Interviewer: The target is a polymer-forming cytoskeletal protein from Verrucomicrobiota, possibly a single domain of it: MKSAEKMCLMPGCELRGEIFAKEDGWVGGRFFGTMVVSGRLVLSRSAEVQGILVAGSMDVELGARVQGMCFIGPQGITEWKRYRETRSSE

The starting binder is an antibody Fv: VH: QVQLVQSGAEVKKPGASVKVSCKASGYDFNSSLIHWVRQAPGQGLEWMGTIVPSFRYTNYAQKFQGRVSMTRDTSTSTVYMELSSLRYEDTAVYYCARHKVDEIGDILINTFSSDVYWGQGTLVTVSS VL: QSVLTQPASVSGSPGQSITISCTGTSSEVGNLNYVSWYQQHPGKAPKLMIYEVSKRPSGVSSRFSGSKSGNTASLTISGLQAEDEADYYCFSYTIDGDYVFGGGTKLTVL

Modelled complex:
């Protein structure tokens, strides 16, 4: 049996930095920075996120707070890179 | 012992490309985040971009978009920075800097810790 | 890409305290606690002196301290010594996912 490792940021926890997850992720705590999740990202009601979220798909429960930009879908990483390439070139 | 060894100095003509290597030893290449930083003579430090080798993630400074490419070779624990369409103002010392990231299963976490090591630098001179 | 603002130079005499400032926007400094400070002697790679605004790596003298107020981070060197003569750079992670250095400050010890 293959157990997929998933990122879990529990309520009451805070992380500042960059997270790179190859599978799924779940957020119940506070996050500042860049989070790249290849799979499904769940933001629970207690989640507070500021920065950049990149994910294959995202579920947001009522009460979650997100400030920043989200790049969601099968092409999320590609869309994030494209945004960065063009945003200052005007 | 942790060590980053960069390739030797290079002299290039305007319009050419240069590829600088940075070989890591003494720690787990897959738990690494590597910045490329340059410094022109008499000038300050300039961030060029970042590569996370085990995640196939690159993040380039806007100034270098379209001219820079960062790659890795896992079998030799080496990262590369290639800069194309060289100009006189690209004359600089190019550094790699390795930041340890935390690895939990398939998850990499960079918390901007104090565990950072720098290569010795590679002088690239652009002259005709 | 923006550049954090530092004074071009500062000077002090042995034994004095000096402070080097690093000013950015709220998205570069004020809202984030990622500011680091690097010391660089001529011909050498940079050395990390302060991380997370005010933390010192193991082996860095307690004469070096960091702080932040509003959009300005500060590096303070007390008990100034001749070997402190170097270039100093602040470095930060921005809300847009970029990393940015300050313009650098040359510290002269008289």
């Amino acid at each position: 049996m293959k157990s997929a490792e998933k990122m879990c940021l529990m309520p009451g926890c805070e992380l500042r930095g960059e997270i790179f997850a190859k599978e799924d992720g779940w957020v119940g705590g506070r996050f500042f920075g860049t989070m790249v999740v290849s799979g499904r990202l769940v933001l629970s009601r207690s989640a507070e996120v500021q920065g950049i979220l990149v994910a294959g798909s995202m579920d947001v429960e009522l009460g979650a707070r997100v400030q920043g930009m989200c790049f969601i879908g099968p092409q999320g990483i590609t869309e994030w890179k494209r945004y960065r390439e063009t945003r200052s070139s005007e | 012992q942790v060590q980053l060894v960069q390739s030797g100095a290079e002299v290039k003509k305007p319009g050419a490309s240069v590829k600088v290597s940075c070989k890591a030893s003494g720690y787990d290449f897959n738990s690494s985040l590597i910045h490329w930083v340059r410094q022109a003579p008499g000038q300050g430090l300039e961030w060029m971009g970042t590569i996370v080798p085990s995640f196939r993630y690159t993040n380039y400074a806007q100034k270098f978009q379209g001219r820079v490419s960062m790659t890795r070779d896992t079998s030799t624990s080496t990262v590369y920075m290639e800069l194309s369409s060289l100009r006189y103002e690209d004359t600089a010392v190019y550094y790699c800097a390795r930041h340890k990231v935390d690895e939990i299963g398939d998850i990499l976490i960079n918390t901007f810790s104090s565990d950072v090591y720098w290569g010795q630098g590679t002088l690239v001179t652009v002259s005709s | 890409q923006s550049v954090l603002t530092q004074p071009a130079s500062v000077s002090g005499s042995p034994g004095q305290s000096i402070t080097i400032s690093c000013t950015g926007t709220s998205s570069e400094v004020g809202n984030l606690n990622y500011v680091s400070w690097y010391q660089q002697h001529p011909g050498k790679a940079p050395k990390l002196m302060i991380y997370e605004v005010s933390k010192r790596p193991s082996g860095v003298s307690s004469r070096f301290s960091g702080s932040k107020s509003g959009n300005t981070a500060s590096l303070t060197i007390s008990g100034l010594q001749a070997e402190d003569e170097a270039d100093y750079y602040c470095f930060s992670y921005t809300i847009d996912g970029d990393y940015v250095f300050g313009g650098g400050t040359k510290l002269t010890v008289l």

Where do they meet?

Designer: Every structure and outcome here is computed, not measured. HC and LC mark the antibody's heavy and light chains, each numbered sequentially; other residues are the target's. HC CDR3 pairs backbone to backbone with the target strand carrying E18 and F20, while HC CDR2 covers F20. LC CDR1 lies by target R16, and LC CDR3 reaches both E18 and the helical residues R84 and R87.

Interviewer: What does HC I107T do?

Designer: It is predicted to stabilize the complex. Isoleucine rests against target K6 and M7, whereas threonine contacts M7 and A21. A smaller, more polar side chain may fit better beside the paired strand. This variant becomes the incumbent, the design on which further mutations are made.

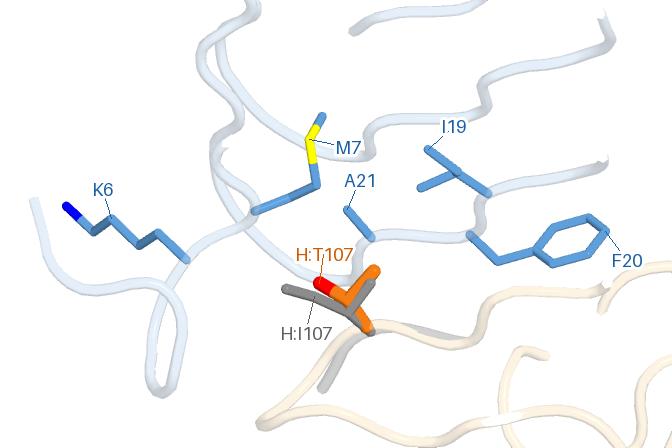
HC I107T near target K6, M7 and A21, with the old side chain gray, the new one orange and target residues blue. Dashes in these pictures mark polar contacts in a single prediction; only those that persist from model to model count as bonds in the text.

Interviewer: What about HC L33M, F55L and L108S?

Designer: Predicted binding is much weaker, with no reliable pose. In the incumbent, HC F55 covers target F20, A21, K22 and V36, HC L108 also lies against F20, and HC L33 only grazes E18. Reducing the hydrophobic cover on F20 is a plausible cause, though no mutation is isolated.

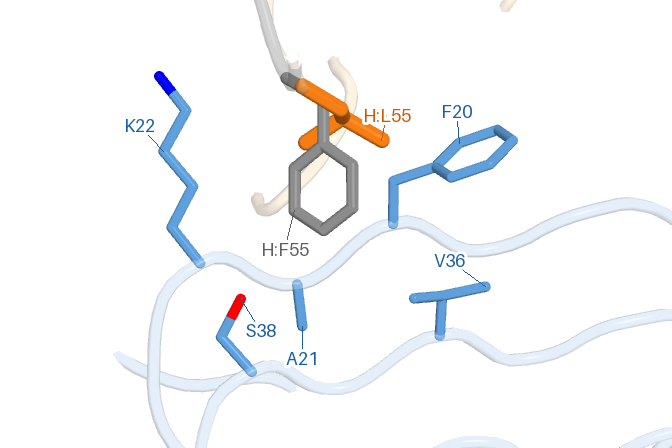
HC F55L, overlaid on the incumbent's pose, near target F20, K22 and V36.

Interviewer: And HC T107I with N110I?

Designer: The modelled interface deteriorates sharply, and placement becomes uncertain. The reversion at HC 107 undoes the earlier gain. HC N110 hydrogen-bonds to target E18 through both backbone and side chain, and isoleucine cannot supply the side-chain bond, which probably adds to the loss.

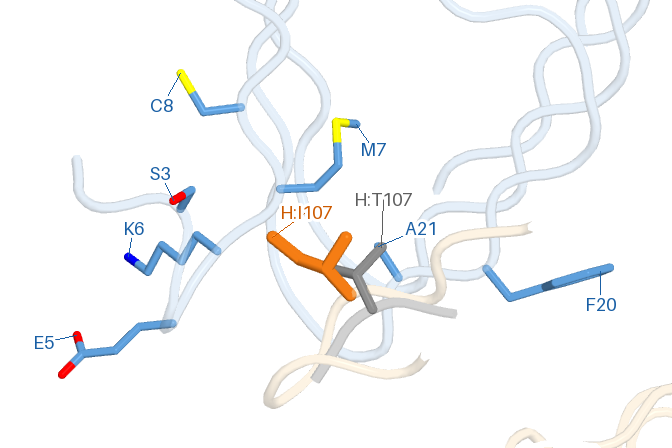
HC T107I, overlaid on the incumbent's pose, near target K6, M7 and A21.

Interviewer: How do HC L108Y and F112Y fare?

Designer: They are predicted to destabilize the complex greatly. HC Y108 keeps leucine's contacts with target F20 and adds a hydrogen bond to K22, while HC Y112 keeps G17 but loses E18. LC Y34 also shifts a hydrogen bond from target F32 to R16. These modest changes don't explain so large a drop.

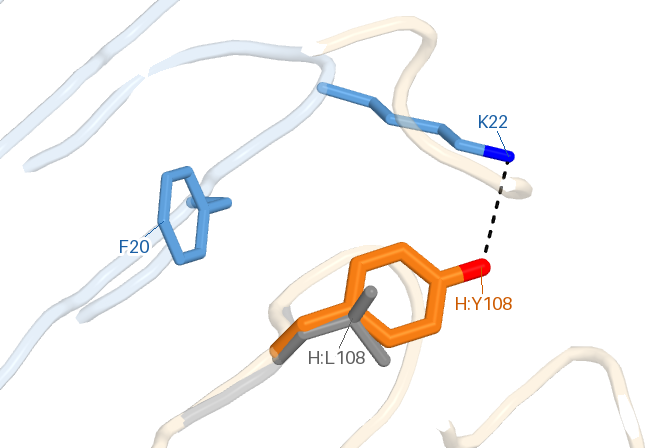
HC L108Y beside target F20 and K22.

Interviewer: Suppose HC L108Y comes with HC Y57E and D106K?

Designer: Predicted binding is far weaker, and no dependable pose emerges. Lysine might relieve the repulsion between HC D106 and target E23, but glutamate replaces a ring lying against target F20 and W80. Charge probably suits that aromatic patch poorly, and HC L108Y may contribute too.

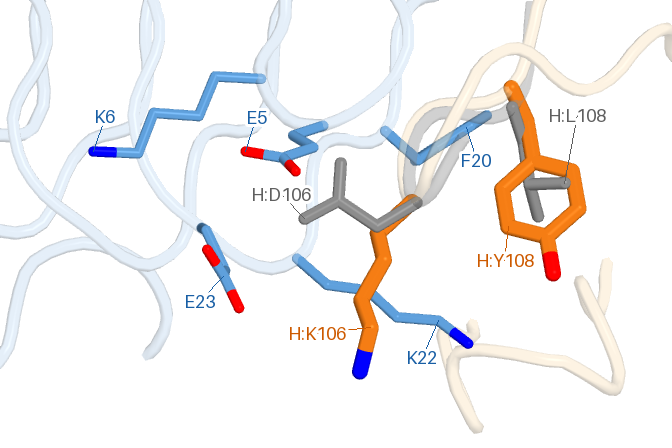
HC D106K and L108Y, overlaid on the incumbent's pose, near target F20, K22 and E23.

Interviewer: What about HC L108V alone?

Designer: Predicted binding is essentially unchanged, so the incumbent keeps leucine. Valine preserves both the backbone pairing and the packing with target F20, suggesting that a somewhat smaller aliphatic side chain suffices.

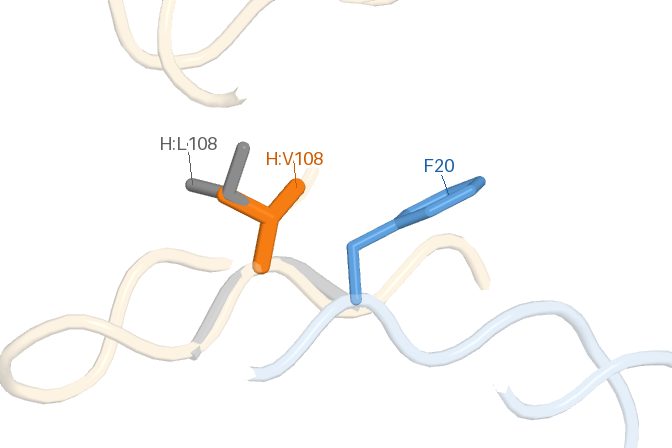
HC L108V beside target F20.

Interviewer: And HC F112W with LC D98E?

Designer: The modelled interface deteriorates. The larger ring contacts target R16 and G17 instead of G17 and E18, and glutamate loses aspartate's salt bridge to target R87 despite having the same charge. LC Y34 also loses its hold on target G17 and F32. Even conservative substitutions can disturb the geometry.

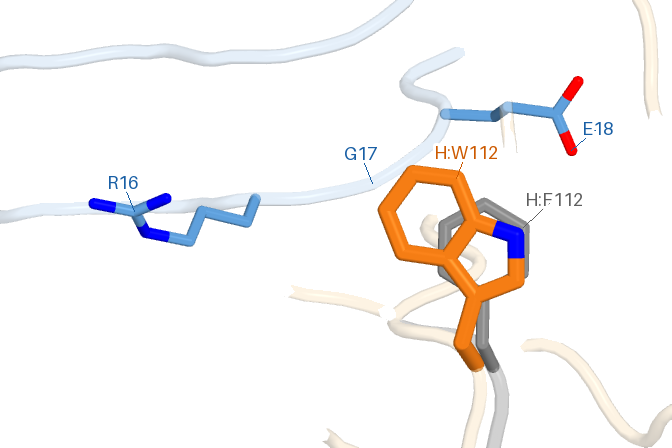
HC F112W beside target R16, G17 and E18.

Interviewer: What happens with HC N59K, LC D98L and LC Y99N?

Designer: Predicted binding is weaker. HC K59 trades a hydrogen bond to target R84 for a salt bridge to E18. Meanwhile, LC L98 cannot keep the salt bridge to R87, and LC N99 loses tyrosine's hydrogen bond and packing with E18. The new charge pair apparently fails to compensate.

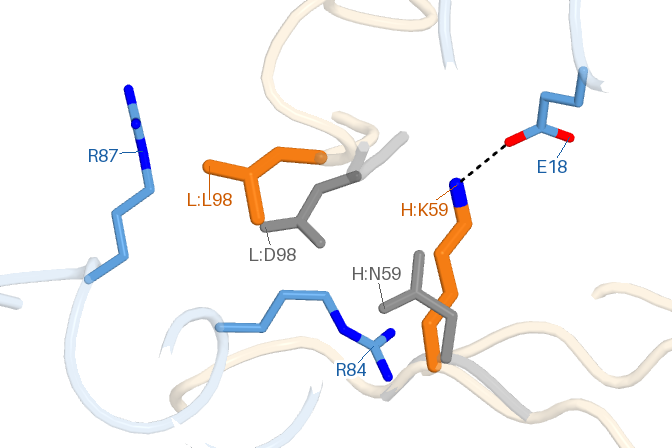
HC N59K and LC D98L near target E18, R84 and R87.

Interviewer: How about LC N33Y and Y34F?

Designer: The modelled interface improves, and both are carried forward. LC N33 only brushes target R16, but tyrosine lies against R16 and F32. LC F34 gives up tyrosine's hydrogen bonds to the target backbone and has no persistent contact in this model, while LC Y93 gains a hydrogen bond to E18. The new contacts may outweigh those lost.

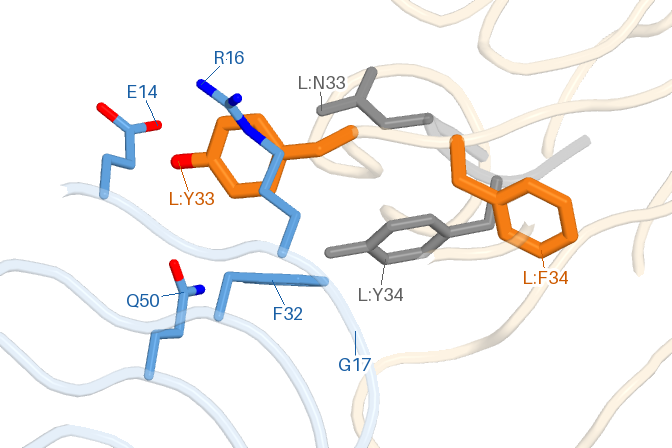
LC N33Y and Y34F near target R16, G17 and F32.

Interviewer: What do HC S54G, HC H99R and LC I95L do?

Designer: Together they are predicted to stabilize the complex, giving a new incumbent. HC S54 hardly reaches target K22 in the preceding model, whereas glycine's backbone hydrogen-bonds to it. HC 99 has no stable target contact before or after, and LC 95 loosens its packing at Q50 and G51. The contacts explain the gain only partly.

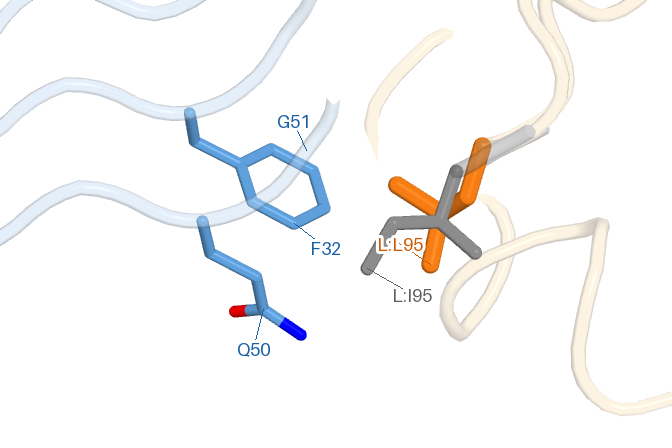
LC I95L near target F32, Q50 and G51.

Interviewer: And HC T111I with LC F34Y and L95I?

Designer: Predicted binding is much weaker, without a trustworthy pose. In the incumbent, LC F34 now rests on target R16, while HC T111 skims R16 and LC L95 skims Q50, I52 and M69. Such sparse contacts don't reveal which mutation is responsible.

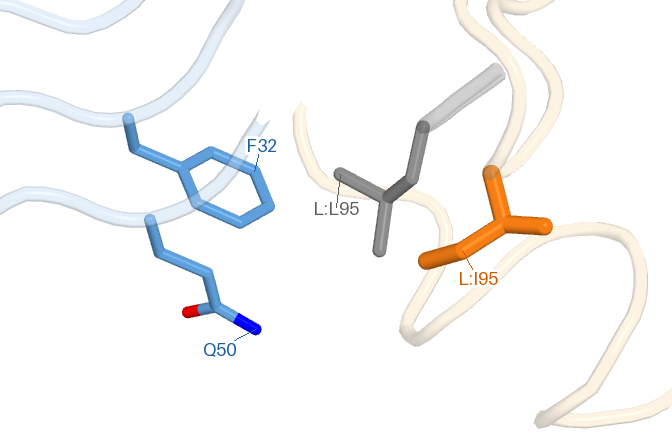
LC L95I, overlaid on the incumbent's pose, near target F32 and Q50.

Interviewer: What about HC V52T with LC Y33T and Y93H?

Designer: The modelled interface deteriorates severely. HC 52 loses target F20, LC 33 loses R16, and LC 93 loses its packing and its hydrogen bonds to E18 and T34. Threonine is less hydrophobic than valine, and histidine lacks tyrosine's reach, so several losses may combine.

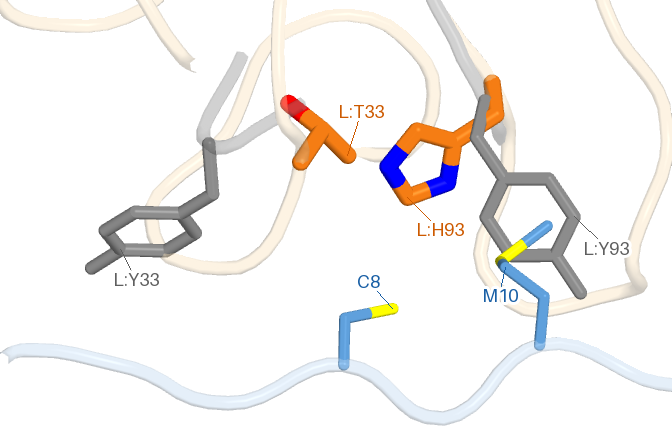
LC Y93H and Y33T near target C8 and M10, with the old binder overlaid on the new pose.

Interviewer: How do HC F55K, HC Y57K and LC F34M fare?

Designer: They are predicted to destabilize the complex substantially, leaving its arrangement unresolved. Lysines replace the rings around target F20, and methionine replaces the ring against R16. Positive charges likely fit badly on a hydrophobic patch bordered by target K22.

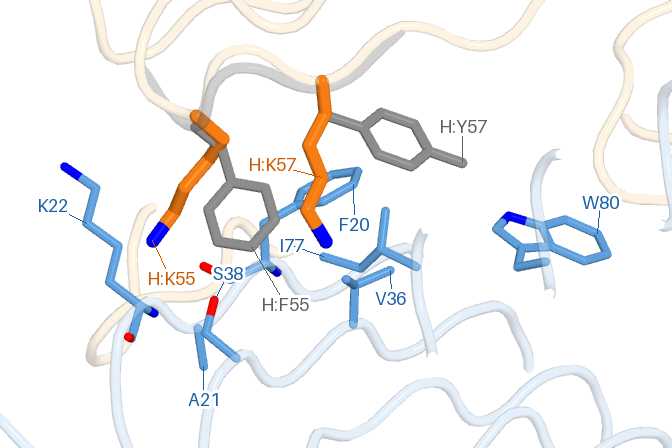
HC F55K and Y57K, overlaid on the incumbent's pose, near target F20, K22 and W80.

Interviewer: And HC Y57F with LC L95I and D96L?

Designer: Predicted binding is stronger, and this becomes the incumbent. LC L96 exchanges aspartate's salt bridge to target R87 for packing along Y83, R84 and R87, plus a backbone hydrogen bond to W80. Arginine has a hydrocarbon stem, which may explain why leucine suits this charged helix. HC F57 keeps target F20 and adds W80, and HC T58 gains a backbone hydrogen bond to K81. LC I95 makes only glancing contact. No single mutation can take the credit.

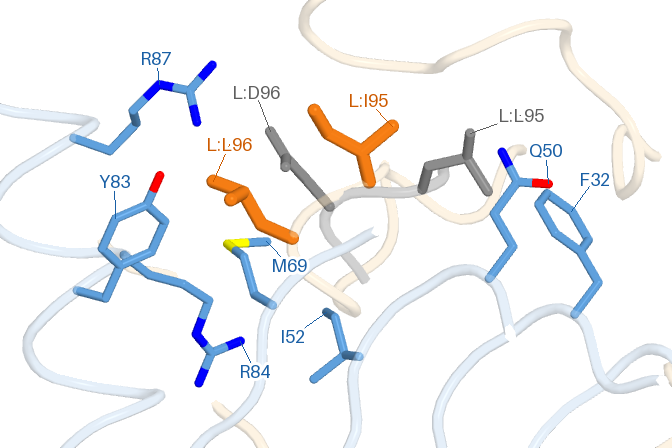
LC D96L and L95I near target I52, M69, Y83, R84 and R87.

Interviewer: What happens with HC V52T and LC Y93W?

Designer: The modelled interface deteriorates greatly, and the antibody sits differently. HC 52 moves from target F20 to G12, and LC 93 leaves E18 and T34 for a patch including C8, P11 and W26. Tryptophan lacks tyrosine's hydroxyl and may be too bulky for the original site, though HC V52T could also be responsible.

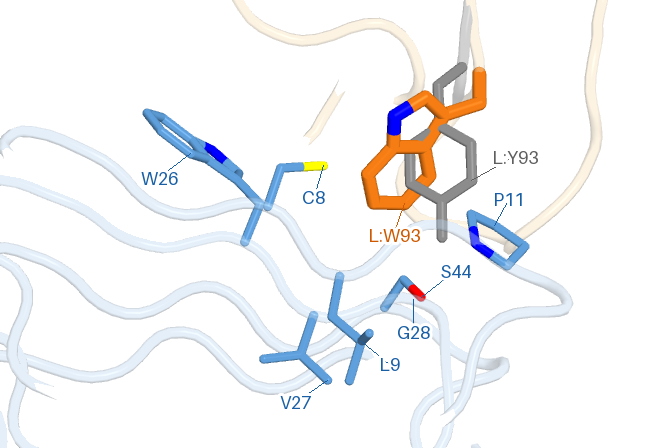
LC Y93W near target C8, P11 and W26, with the old binder overlaid on the new pose.

Interviewer: How about HC L108V, HC F112G and LC Y33K?

Designer: Predicted binding is far weaker. Glycine removes the ring covering target G17 and E18, and lysine replaces tyrosine's contact with F32 by a positive charge beside R16. Valine still holds target F20 and is neutral in its earlier solo variant, so suspicion falls on the other two mutations.

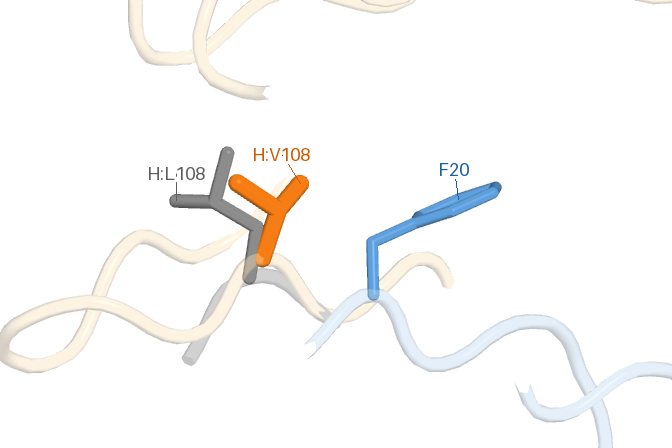
HC L108V next to target F20.

Interviewer: And HC G105R, D106W and I109N?

Designer: This set is predicted to destabilize the complex severely, with no convincing placement. In the incumbent, HC G105 grazes target E5, HC D106 rests against K22, and HC I109 against L15. Added bulk and the loss of a hydrophobic contact may disrupt the loop's strand pairing.

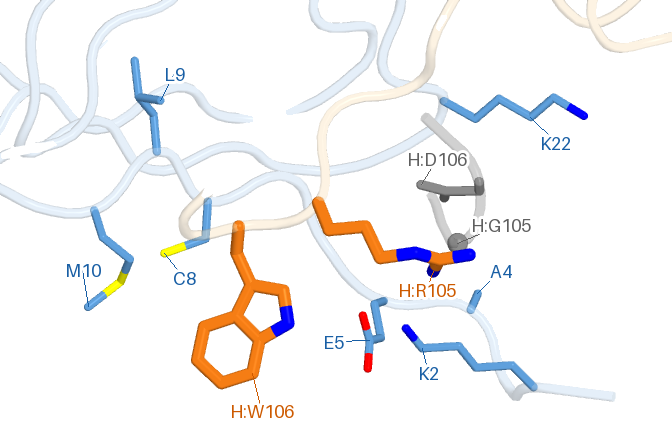
HC D106W and G105R, overlaid on the incumbent's pose, near target E5, C8 and K22.

Interviewer: What do HC N59Y, HC F112H and LC I95W do?

Designer: The modelled interface deteriorates sharply. HC 59 switches its hydrogen bond from target R84 to E18, and histidine keeps only a faint touch on G17 and E18. LC W95 gains packing against target G51 and G68, and LC D98 regains its salt bridge to R87. Losing the phenylalanine may outweigh these additions, but the effects cannot be separated.

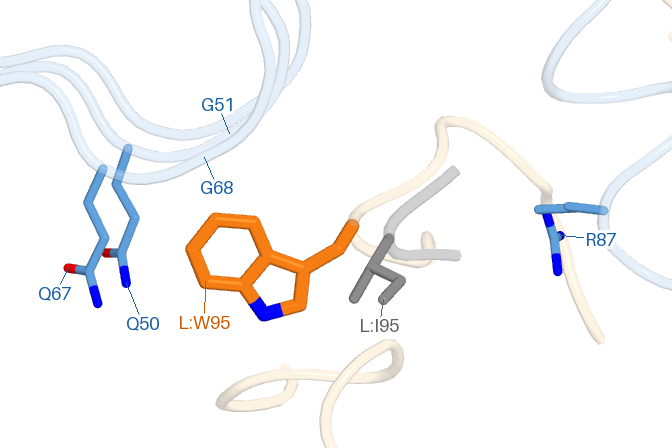
LC I95W near target Q50, G51 and G68.

Interviewer: Which design is best overall?

Designer: The incumbent carrying HC S54G, Y57F, H99R and I107T with LC N33Y, Y34F and D96L. Its predicted binding is much stronger than the starting design's, and its interface is modelled with confidence: VH: QVQLVQSGAEVKKPGASVKVSCKASGYDFNSSLIHWVRQAPGQGLEWMGTIVPGFRFTNYAQKFQGRVSMTRDTSTSTVYMELSSLRYEDTAVYYCARRKVDEIGDTLINTFSSDVYWGQGTLVTVSS VL: QSVLTQPASVSGSPGQSITISCTGTSSEVGNLYFVSWYQQHPGKAPKLMIYEVSKRPSGVSSRFSGSKSGNTASLTISGLQAEDEADYYCFSYTILGDYVFGGGTKLTVL

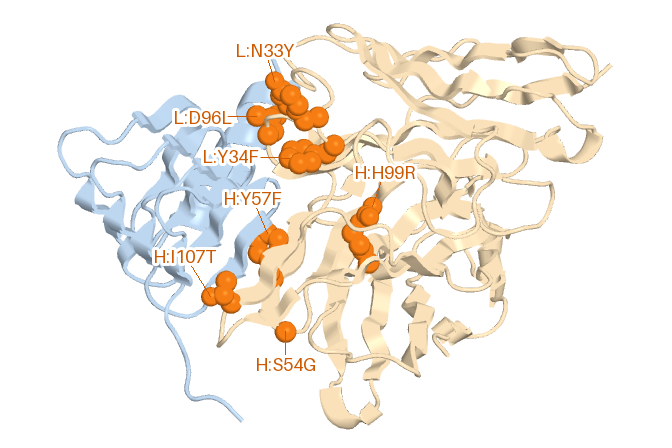
The final complex, with the target pale blue, the binder pale orange and side chains that differ from the start as orange spheres.

Interviewer: What does this target want from a binder?

Designer: The predictions favor backbone pairing of HC 108 and 110 with target F20 and E18, supported by threonine at HC 107 and leucine or valine at HC 108. Around target F20 they favor hydrophobic cover from HC V52, F55 and F57. Target E18 takes hydrogen bonds from HC N110, LC Y93 and LC Y99, with HC F112 alongside. Aromatic rings at LC 33 and 34 meet the target's R16 and F32 patch, while LC L96, LC D98 and HC N59 give the helix packing, a salt bridge and a hydrogen bond, respectively.

They disfavor charged or small polar side chains around target F20, positive charge beside R16, and replacement of HC F112 or LC Y93, even by other aromatics. Those warnings come from combined mutations, so each remains an inference.